# Walking a heavy and light chain pair across an ANTAR domain

The target is an ANTAR domain-containing protein from *Mycolicibacter kumamotonensis*.

Target sequence: MKTTHTRTREQHMADVAAATLHRLDILVEELEALHFQLMMLGDFTHDTDTDLAHALMNAAFAAQVIGSEQVNELVERVAATLPVRPAEGWSAA

Starting antibody Fv, heavy and light chains, each numbered sequentially: VH: EVKLVESGGGLVKLGGSLKLSCAASGFTFRYYIMSWVRQTPEKRLELVAAIYGRSKVAYYPDTVKGLFTISRDNAKNTLYLQMSRLKSEDTALYYCTRLKQPNPYDMSLDYWGQGTSVTVSS VL: DIVLTQSTSSLSASLGDRVTITCRASQDYSNSLSWYQQRPDGTVKLLIYYASNLQSGVPSRFSGSGSGTDYSLTITNLEQEDIATYFCQQYGGSFRITFGGGTKLEIK

This is the structural model for those sequences.
């Protein structure tokens, strides 16, 4: 791919989409880490404060719905708009 | 159609190492928590590792923590299990499994491979 | 730790029969219990999730029931292909996925 001093409208939109995919991928990584941490904390508190444990596990479920279901679906739909399908971990660099 | 196909099992000496592979197809691999479940000669089933879709987080039970490493290559739709310092109690049939959509009340394993056999001999 | 007890390790029945396989958990994790079928060739299928929900593609003659610490899998109108070992599984938080010891079903 050659580097130019000006970009077409299509190239600019593809660059924005690729950068957006990268940021969405990072968001999913953070939501997965949060889900794991909430599940672990819920487990640690189950015998001492059952109400808090259930609240933590419900927060973990919310993180999973946002990360695994909603954001992953959005990632697929945005990736499908690109002229070249990015490999896992797409980067503008 | 969801498919999981394990490979890499075999006979290995005590203290040895072995790397298992699982080829996945028929679904968007990086969305799913993947896991390894083993069945001992006594027919007991045990989770031995799980890994999140983006591969930043993995879970290990204490029995294998520090000895087994789960990993995935989302570009190749492949799950791995690296086993080290193998003991006789690691002899088992190893299944690649997919977690049904995770939630706080349903951590079921909705698809299983055929299994790959690991035998640790003295 | 969660202990799952399937008190019956082996069970014989006739074609067309109704059988019930039980699973007792040491702790109540809000119906986080699943049932699996392992056929003699080693093939494993999820049958029931969240105690009573039938997995897609599983015949309706399979059903799950129970709550708290006591759960059951019921199979009606037994067929030859139901020869298998049945495992319960409970999720107990922090990826503590625990399996019962299994109940082997044979058709006489």
């Amino acid at each position: 791919m050659k580097t130019t001093h000006t970009r077409t409208r299509e190239q600019h939109m593809a660059d924005v989409a690729a950068a957006t995919l990268h940021r969405l991928d990072i968001l999913v990584e953070e939501l997965e880490a949060l889900h794991f941490q909430l599940m672990m904390l819920g487990d640690f508190t189950h015998d001492t404060d059952t109400d808090l444990a259930h609240a933590l596990m419900n927060a973990a479920f919310a993180a999973q719905v946002i990360g695994s279901e909603q954001v992953n679906e959005l990632v697929e739909r945005v990736a499908a708009t690109l002229p070249v399908r990015p490999a896992e971990g797409w980067s503008a660099a | 159609e969801v498919k999981l196909v394990e490979s890499g099992g075999g006979l290995v000496k005590l203290g040895g190492s072995l790397k298992l592979s699982c080829a996945a197809s028929g679904f968007t691999f990086r969305y799913y928590i993947m896991s390894w479940v083993r069945q001992t000669p006594e027919k007991r089933l045990e989770l031995v590792a799980a890994i999140y879709g983006r591969s930043k987080v993995a879970y290990y039970p204490d029995t294998v923590k520090g000895l087994f490493t789960i990993s995935r290559d989302n570009a190749k739709n492949t799950l791995y299990l690296q086993m080290s310092r193998l003991k006789s109690e690691d002899t088992a049939l190893y299944y690649c499994t997919r977690l049904k959509q995770p939630n706080p009340y349903d951590m079921s394993l909705d698809y299983w491979g055929q299994g790959t056999s690991v035998t640790v001999s003295s | 730790d969660i202990v799952l007890t399937q008190s019956t390790s082996s069970l014989s029945a006739s074609l067309g029969d109704r059988v019930t396989i039980t699973c007792r958990a040491s702790q109540d994790y809000s119906n986080s219990l699943s049932w699996y079928q392992q056929r003699p060739d080693g093939t494993v299928k999820l049958l029931i999730y969240y105690a009573s929900n039938l997995q897609s593609g599983v015949p309706s003659r399979f059903s799950g029931s129970g709550s708290g610490t006591d759960y059951s899998l019921t199979i009606t109108n037994l067929e030859q292909e139901d020869i298998a070992t049945y495992f319960c599984q409970q999720y107990g938080g922090s990826f503590r996925i625990t399996f019962g010891g299994g109940t082997k079903l044979e058709i006489k």

Every structure and every binding outcome described here was computed, not measured in a laboratory.

## Heavy Q101→N

This mutant shortens a polar side chain in CDR-H3, and the calculation sees essentially no change in binding. Heavy Q101 only grazes target S68 and E69, and N101 has no steady target contact. Little was at stake here, which probably explains the neutral result. The swap is not carried forward.

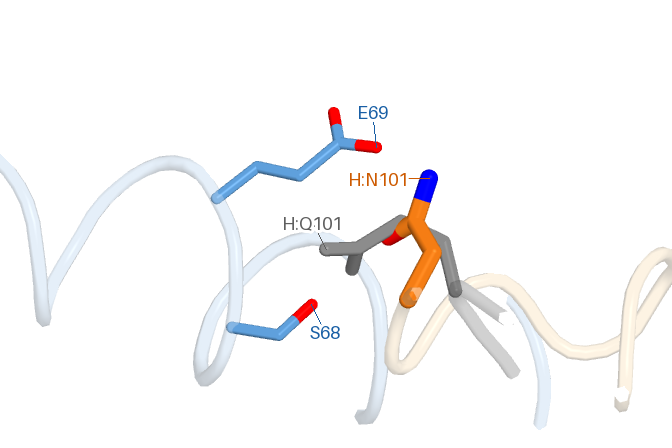
Heavy Q101→N near target S68 and E69, with the old side chain in gray, the new one in orange and the target in blue. In every panel, a dashed line is a polar contact in that particular model; only those that persist from model to model count as bonds in the text.

## Heavy V57→P/A58→S

Two neighbors in CDR-H2 change together, and the mutant is a poorer predicted binder. The contacts don't say why: residue 57 packs against target A33 and F36 before and after, and residue 58 stays at the edge of F36. Nor can the pair be separated. The working design remains the starting one.

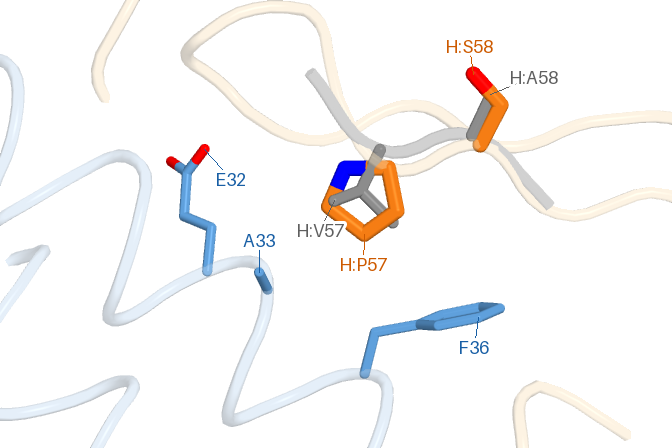
Heavy V57→P/A58→S beside target E32, A33 and F36.

## Heavy Y52→R

Swapping this CDR-H2 aromatic for a long, charged side chain is predicted to destabilize the complex severely. In the working design, heavy Y52 packs on target E32, H35 and F36 and hydrogen-bonds to H35. The model cannot place the R52 mutant reliably, so its contacts can't be read. A likely factor is the loss of the aromatic ring that rested against F36 and H35. Y52 stays.

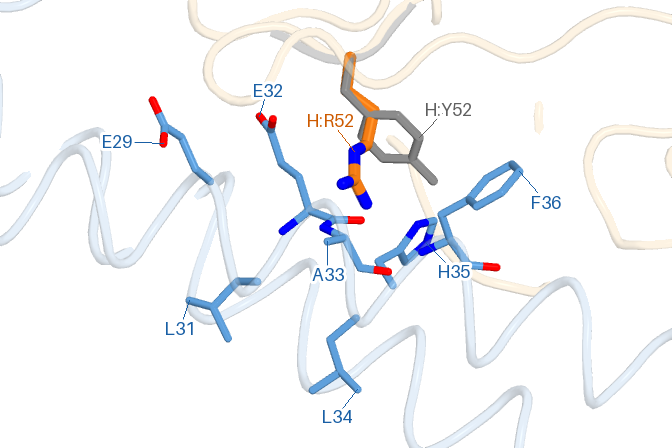
Heavy Y52→R laid onto the earlier design's pose, with target E29, L31, E32, A33, L34, H35 and F36.

## Heavy Y59→P

Here another CDR-H2 tyrosine becomes proline, and predicted binding stays about level. Both side chains pack on target F36, although the whole pose shifts. Heavy V57 leaves A33 and F36, and P104 leaves F61; in exchange, K56 reaches F36, Q101 reaches Q64 and P102 reaches F61. These gains and losses may roughly cancel. The working design is unchanged.

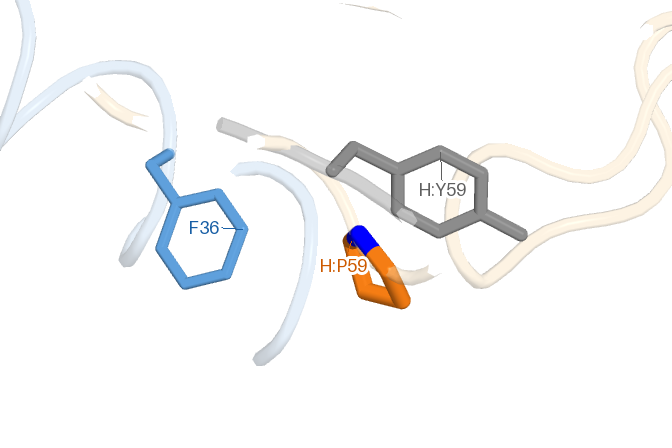
Heavy Y59→P against target F36.

## Heavy G53→K

This swap puts a long, positively charged side chain where CDR-H2 had none, and it is strongly disfavored by the calculation. The backbone of heavy G53 hydrogen-bonds to target E32; for K53 there is no trustworthy pose to compare. Since lysine's charge should suit E32, its size is the likelier problem. G53 is kept.

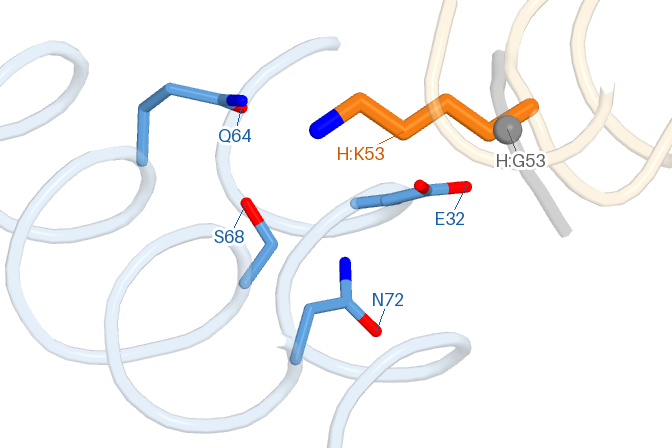
Heavy G53→K with target E32, Q64, S68 and N72.

## Heavy V57→I

One extra carbon is added to a hydrophobic CDR-H2 side chain, and the mutant is a better predicted binder. I57 packs on the same target residues as V57 did, A33 and F36, while nearby heavy S55 now packs on E32. The larger side chain may simply cover more of that greasy surface. I57 joins the working design.

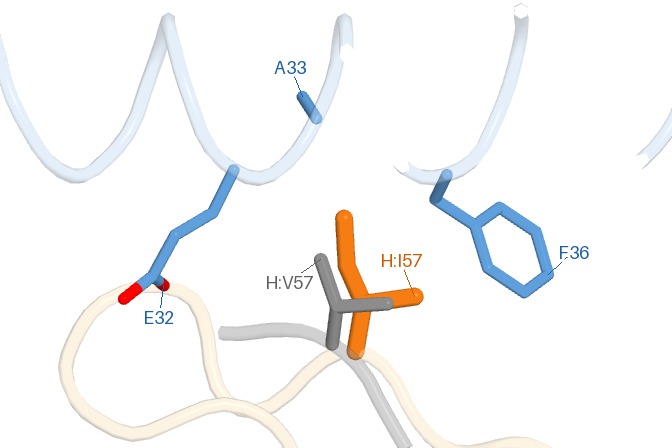
Heavy V57→I with target E32, A33 and F36.

## Heavy P104→G

Removing the proline side chain from this CDR-H3 position is expected to hurt binding. Heavy P104 packs on target F61, whereas G104 hardly reaches it. Elsewhere, R30 gains a salt bridge with E76 and the G53 backbone gains a hydrogen bond to E32, while S55 loses one to E32. Glycine has no side chain to offer F61, a plausible reason for the drop. P104 stays.

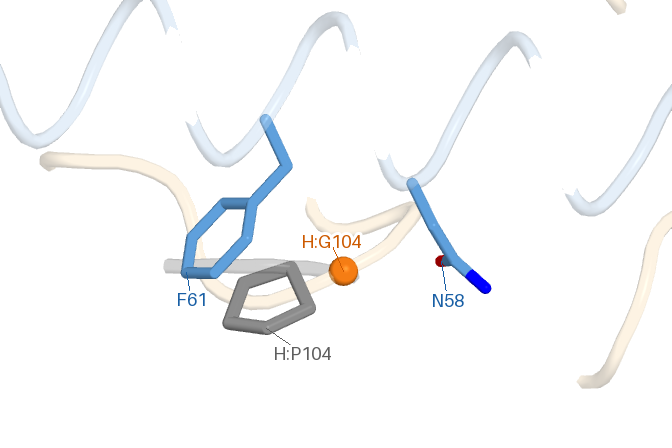
Heavy P104→G near target N58 and F61.

## Heavy Y31→L/R54→K

With one swap in CDR-H1 and one in CDR-H2, this mutant is a poorer predicted binder. Heavy Y31 packs on target N72 and E76 and hydrogen-bonds to E76; L31 only packs on N72. K54 keeps R54's salt bridge with D25, its packing on V28 and its backbone hydrogen bond to E32, but loses the hydrogen bond to N72 and the packing on D25. New contacts from R30 to E76 and N74 to E88 don't rescue it. Which swap does the damage is unclear, and neither is kept.

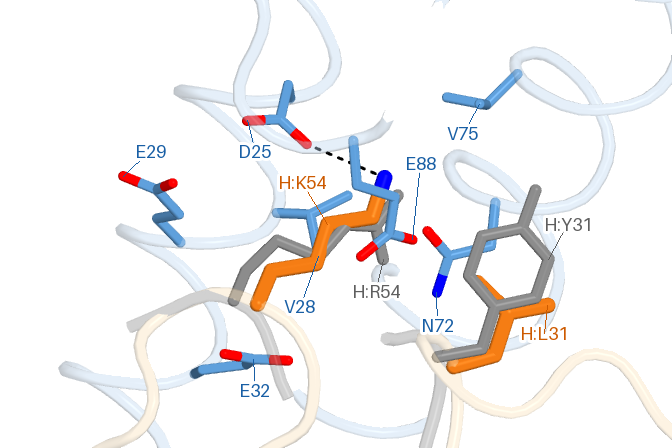
Heavy Y31→L/R54→K with target D25, V28, E29, E32, N72, V75 and E88.

## Heavy P102→T/N103→G

This pair trims the CDR-H3 loop, and it is favored by the calculation. Yet the direct contacts shrink: heavy P102 packed on target Q64 and N103 on F61, while T102 and G103 merely skim F61. Elsewhere, R30 gains a salt bridge with E76, the G53 backbone hydrogen-bonds to E32 and K56 packs on E29, but S55 lets go of E32. That mixed ledger doesn't explain the improvement. Both swaps join I57 in the working design.

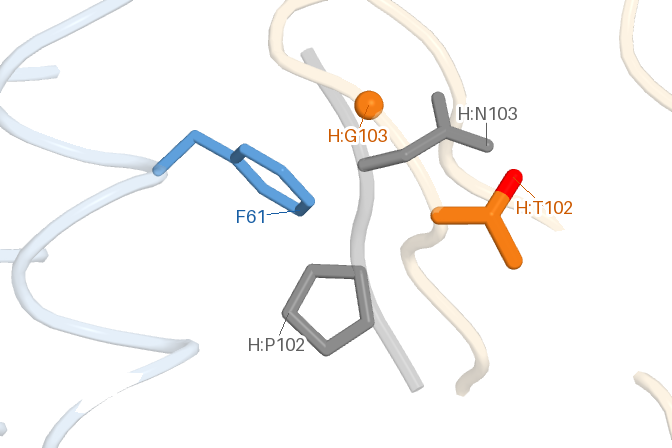
Heavy P102→T/N103→G near target F61, with the old binder laid onto the new pose.

## Heavy Y31→Q/P104→G

The glycine at 104 returns, now beside a new CDR-H1 swap, and the complex is predicted to be destabilized. The Y31 side chain hydrogen-bonds to the backbone of target N72 and to E76, and packs on both; Q31 keeps only the packing on N72. P104 packs on M57, N58 and F61, where G104 leaves at most glancing contact. Losing the proline's hydrophobic surface probably contributes, as it did alone, but Q31's share is unknown. The working design stands.

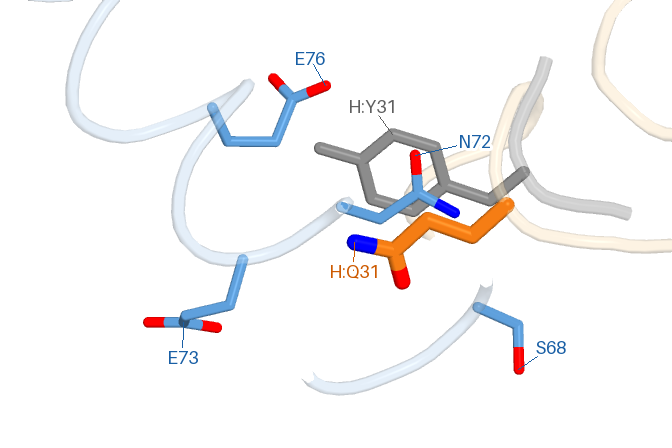
The heavy Y31→Q part of this mutant, with target S68, N72, E73 and E76.

## Heavy G53→S/G103→M

Two glycines gain side chains, one in CDR-H2 and one in CDR-H3, and the mutant is a far poorer predicted binder. On paper S53 looks helpful: it keeps the backbone hydrogen bond to target E32 and adds one from its side chain. M103 just brushes V65 and E69. The pose shifts, with R30 now bridging to D25 while Y31 loses its bond to the N72 backbone. These contacts don't account for so large a drop, and the two swaps can't be told apart. Both glycines stay.

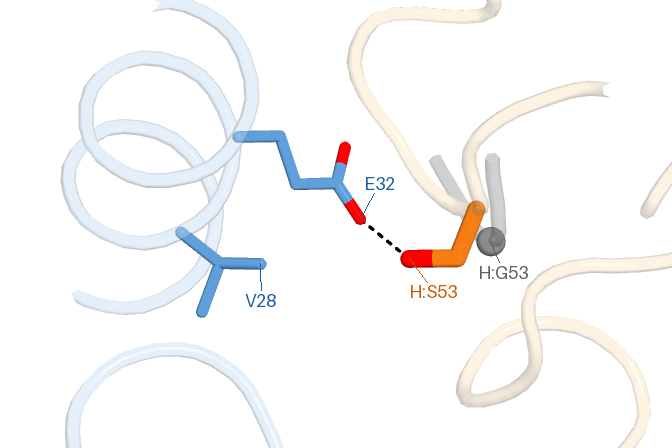
The heavy G53→S part of this mutant, with target V28 and E32.

## Heavy G103→W/P104→I

Two bulkier hydrophobic side chains enter CDR-H3, and the change is expected to hurt badly. W103 finds new packing on target V65, but I104 only skims F61, where P104 had packed on M57, N58 and F61. New polar contacts from R30 to D25 and from S55 to E32 don't compensate. The bulk of W103 may push its neighbor away from its pocket, though the pair was never split. The working design keeps G103 and P104.

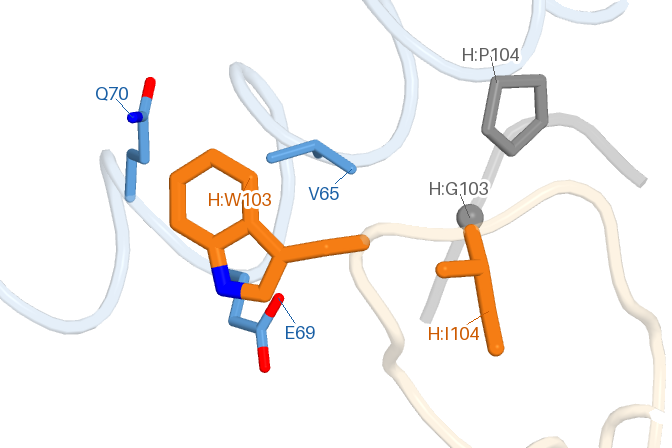
Heavy G103→W/P104→I with target V65, E69 and Q70, the old binder laid onto the new pose.

## Heavy Q101→I

Position 101 is revisited with a hydrophobic side chain, and predicted binding is again practically unchanged. In the current working design, heavy Q101 hydrogen-bonds to target H35 and packs on F61. I101 gives up the hydrogen bond but packs on both F61 and Q64, which may balance the loss. Q101 remains.

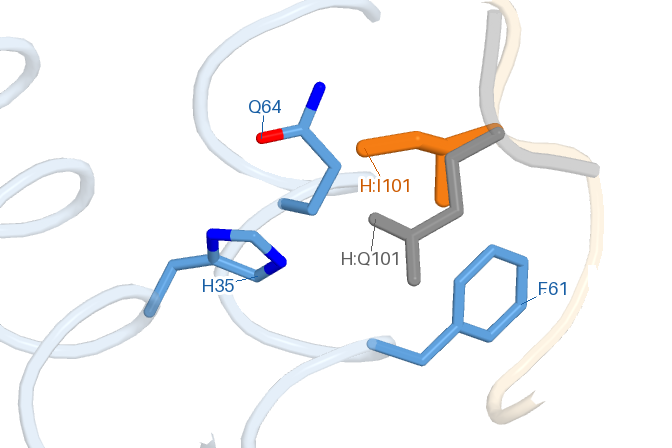
Heavy Q101→I among target H35, F61 and Q64.

## Heavy T28→P/Y31→V

Both swaps fall in CDR-H1, and together they leave predicted binding roughly where it was. T28 had only a slight touch on target E76, and P28 has no steady contact. V31 packs on S68 and N72 but loses Y31's hydrogen bonds to E76 and the N72 backbone; R54 also loses its bond to N72. Those polar contacts may therefore matter less than they appear, unless P28 offsets their loss. Neither swap is adopted.

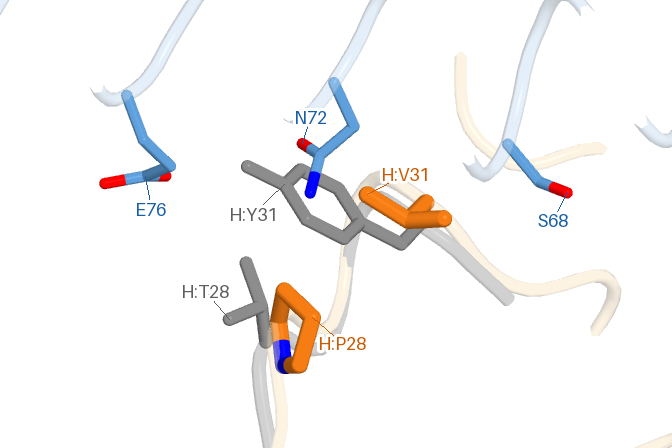
Heavy T28→P/Y31→V with target S68, N72 and E76.

## Heavy K56→G/light Y91→S

One swap trims CDR-H2 and the other CDR-L3, and the pair is predicted to stabilize the complex. Heavy K56 packed on target E29 and light Y91 on M57; G56 and S91 make no steady contact. Meanwhile, heavy S55 packs on E29 and gains backbone and side-chain hydrogen bonds to E32, though R30 loses its salt bridge with E76. The new polar contacts at S55 may help, but the swaps' separate effects are unknown. Both are carried forward.

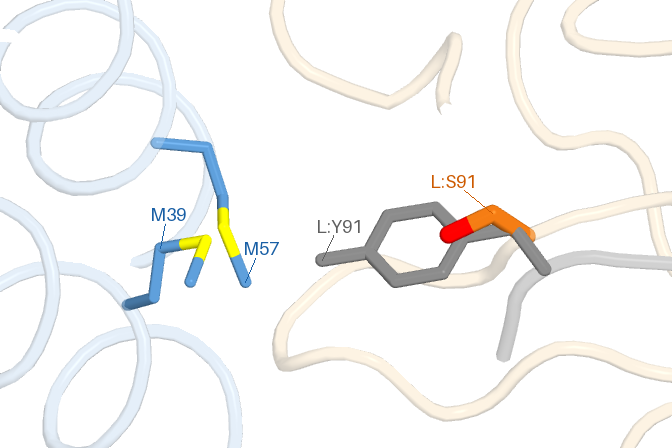
The light Y91→S part of this mutant, with target M39 and M57.

## The final design

The last working design is the best overall, predicted to bind far better than the start. It carries heavy V57→I, P102→T, N103→G and K56→G, plus light Y91→S.

Final sequence: VH: EVKLVESGGGLVKLGGSLKLSCAASGFTFRYYIMSWVRQTPEKRLELVAAIYGRSGIAYYPDTVKGLFTISRDNAKNTLYLQMSRLKSEDTALYYCTRLKQTGPYDMSLDYWGQGTSVTVSS VL: DIVLTQSTSSLSASLGDRVTITCRASQDYSNSLSWYQQRPDGTVKLLIYYASNLQSGVPSRFSGSGSGTDYSLTITNLEQEDIATYFCQQSGGSFRITFGGGTKLEIK

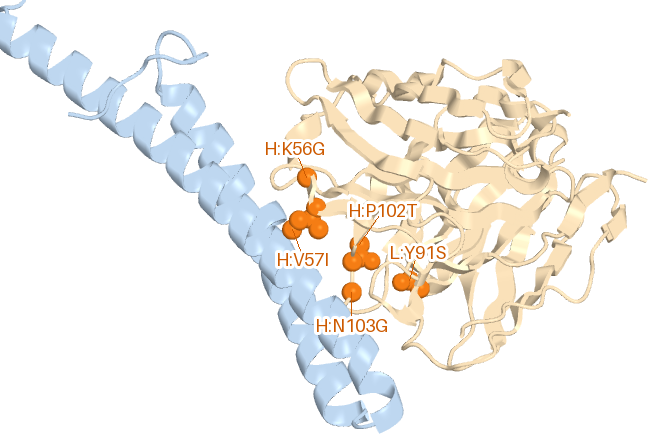
The whole final complex, with the target in pale blue, the binder in pale orange and the side chains that differ from the start as orange spheres.

## What this target wants from a binder

The predictions favor a binder that meets two kinds of surface. For the hydrophobic one, heavy 52 should stay aromatic against H35 and F36, and heavy 57 does best as I, against A33 and F36. Heavy 104 should stay P, packing on M57, N58 and F61: G fared worse alone, and I did badly alongside W103. Light F95 also packs on F36 and M39, though it was never varied.

The other surface is acidic. In the final model, heavy R30 and R54 pair with D25, light R96 pairs with D43, and heavy S55 hydrogen-bonds to E32. These positive and polar side chains make chemical sense, but only R54 was varied, and only in a pair.

Small residues look best at heavy 53 and 103. K at 53 was strongly disfavored by itself; S53 with M103, and W103 with I104, also fell far, but as pairs. Heavy 101 tolerates N or I, and heavy 59 tolerates P. Heavy 31 may be flexible too, since V31 with P28 held level, while its L and Q versions came with other swaps.

Above all, avoid bulk at the tight glycines and the loss of hydrophobic packing, and don't judge a swap by counting its contacts: two of the favored changes gave up direct ones.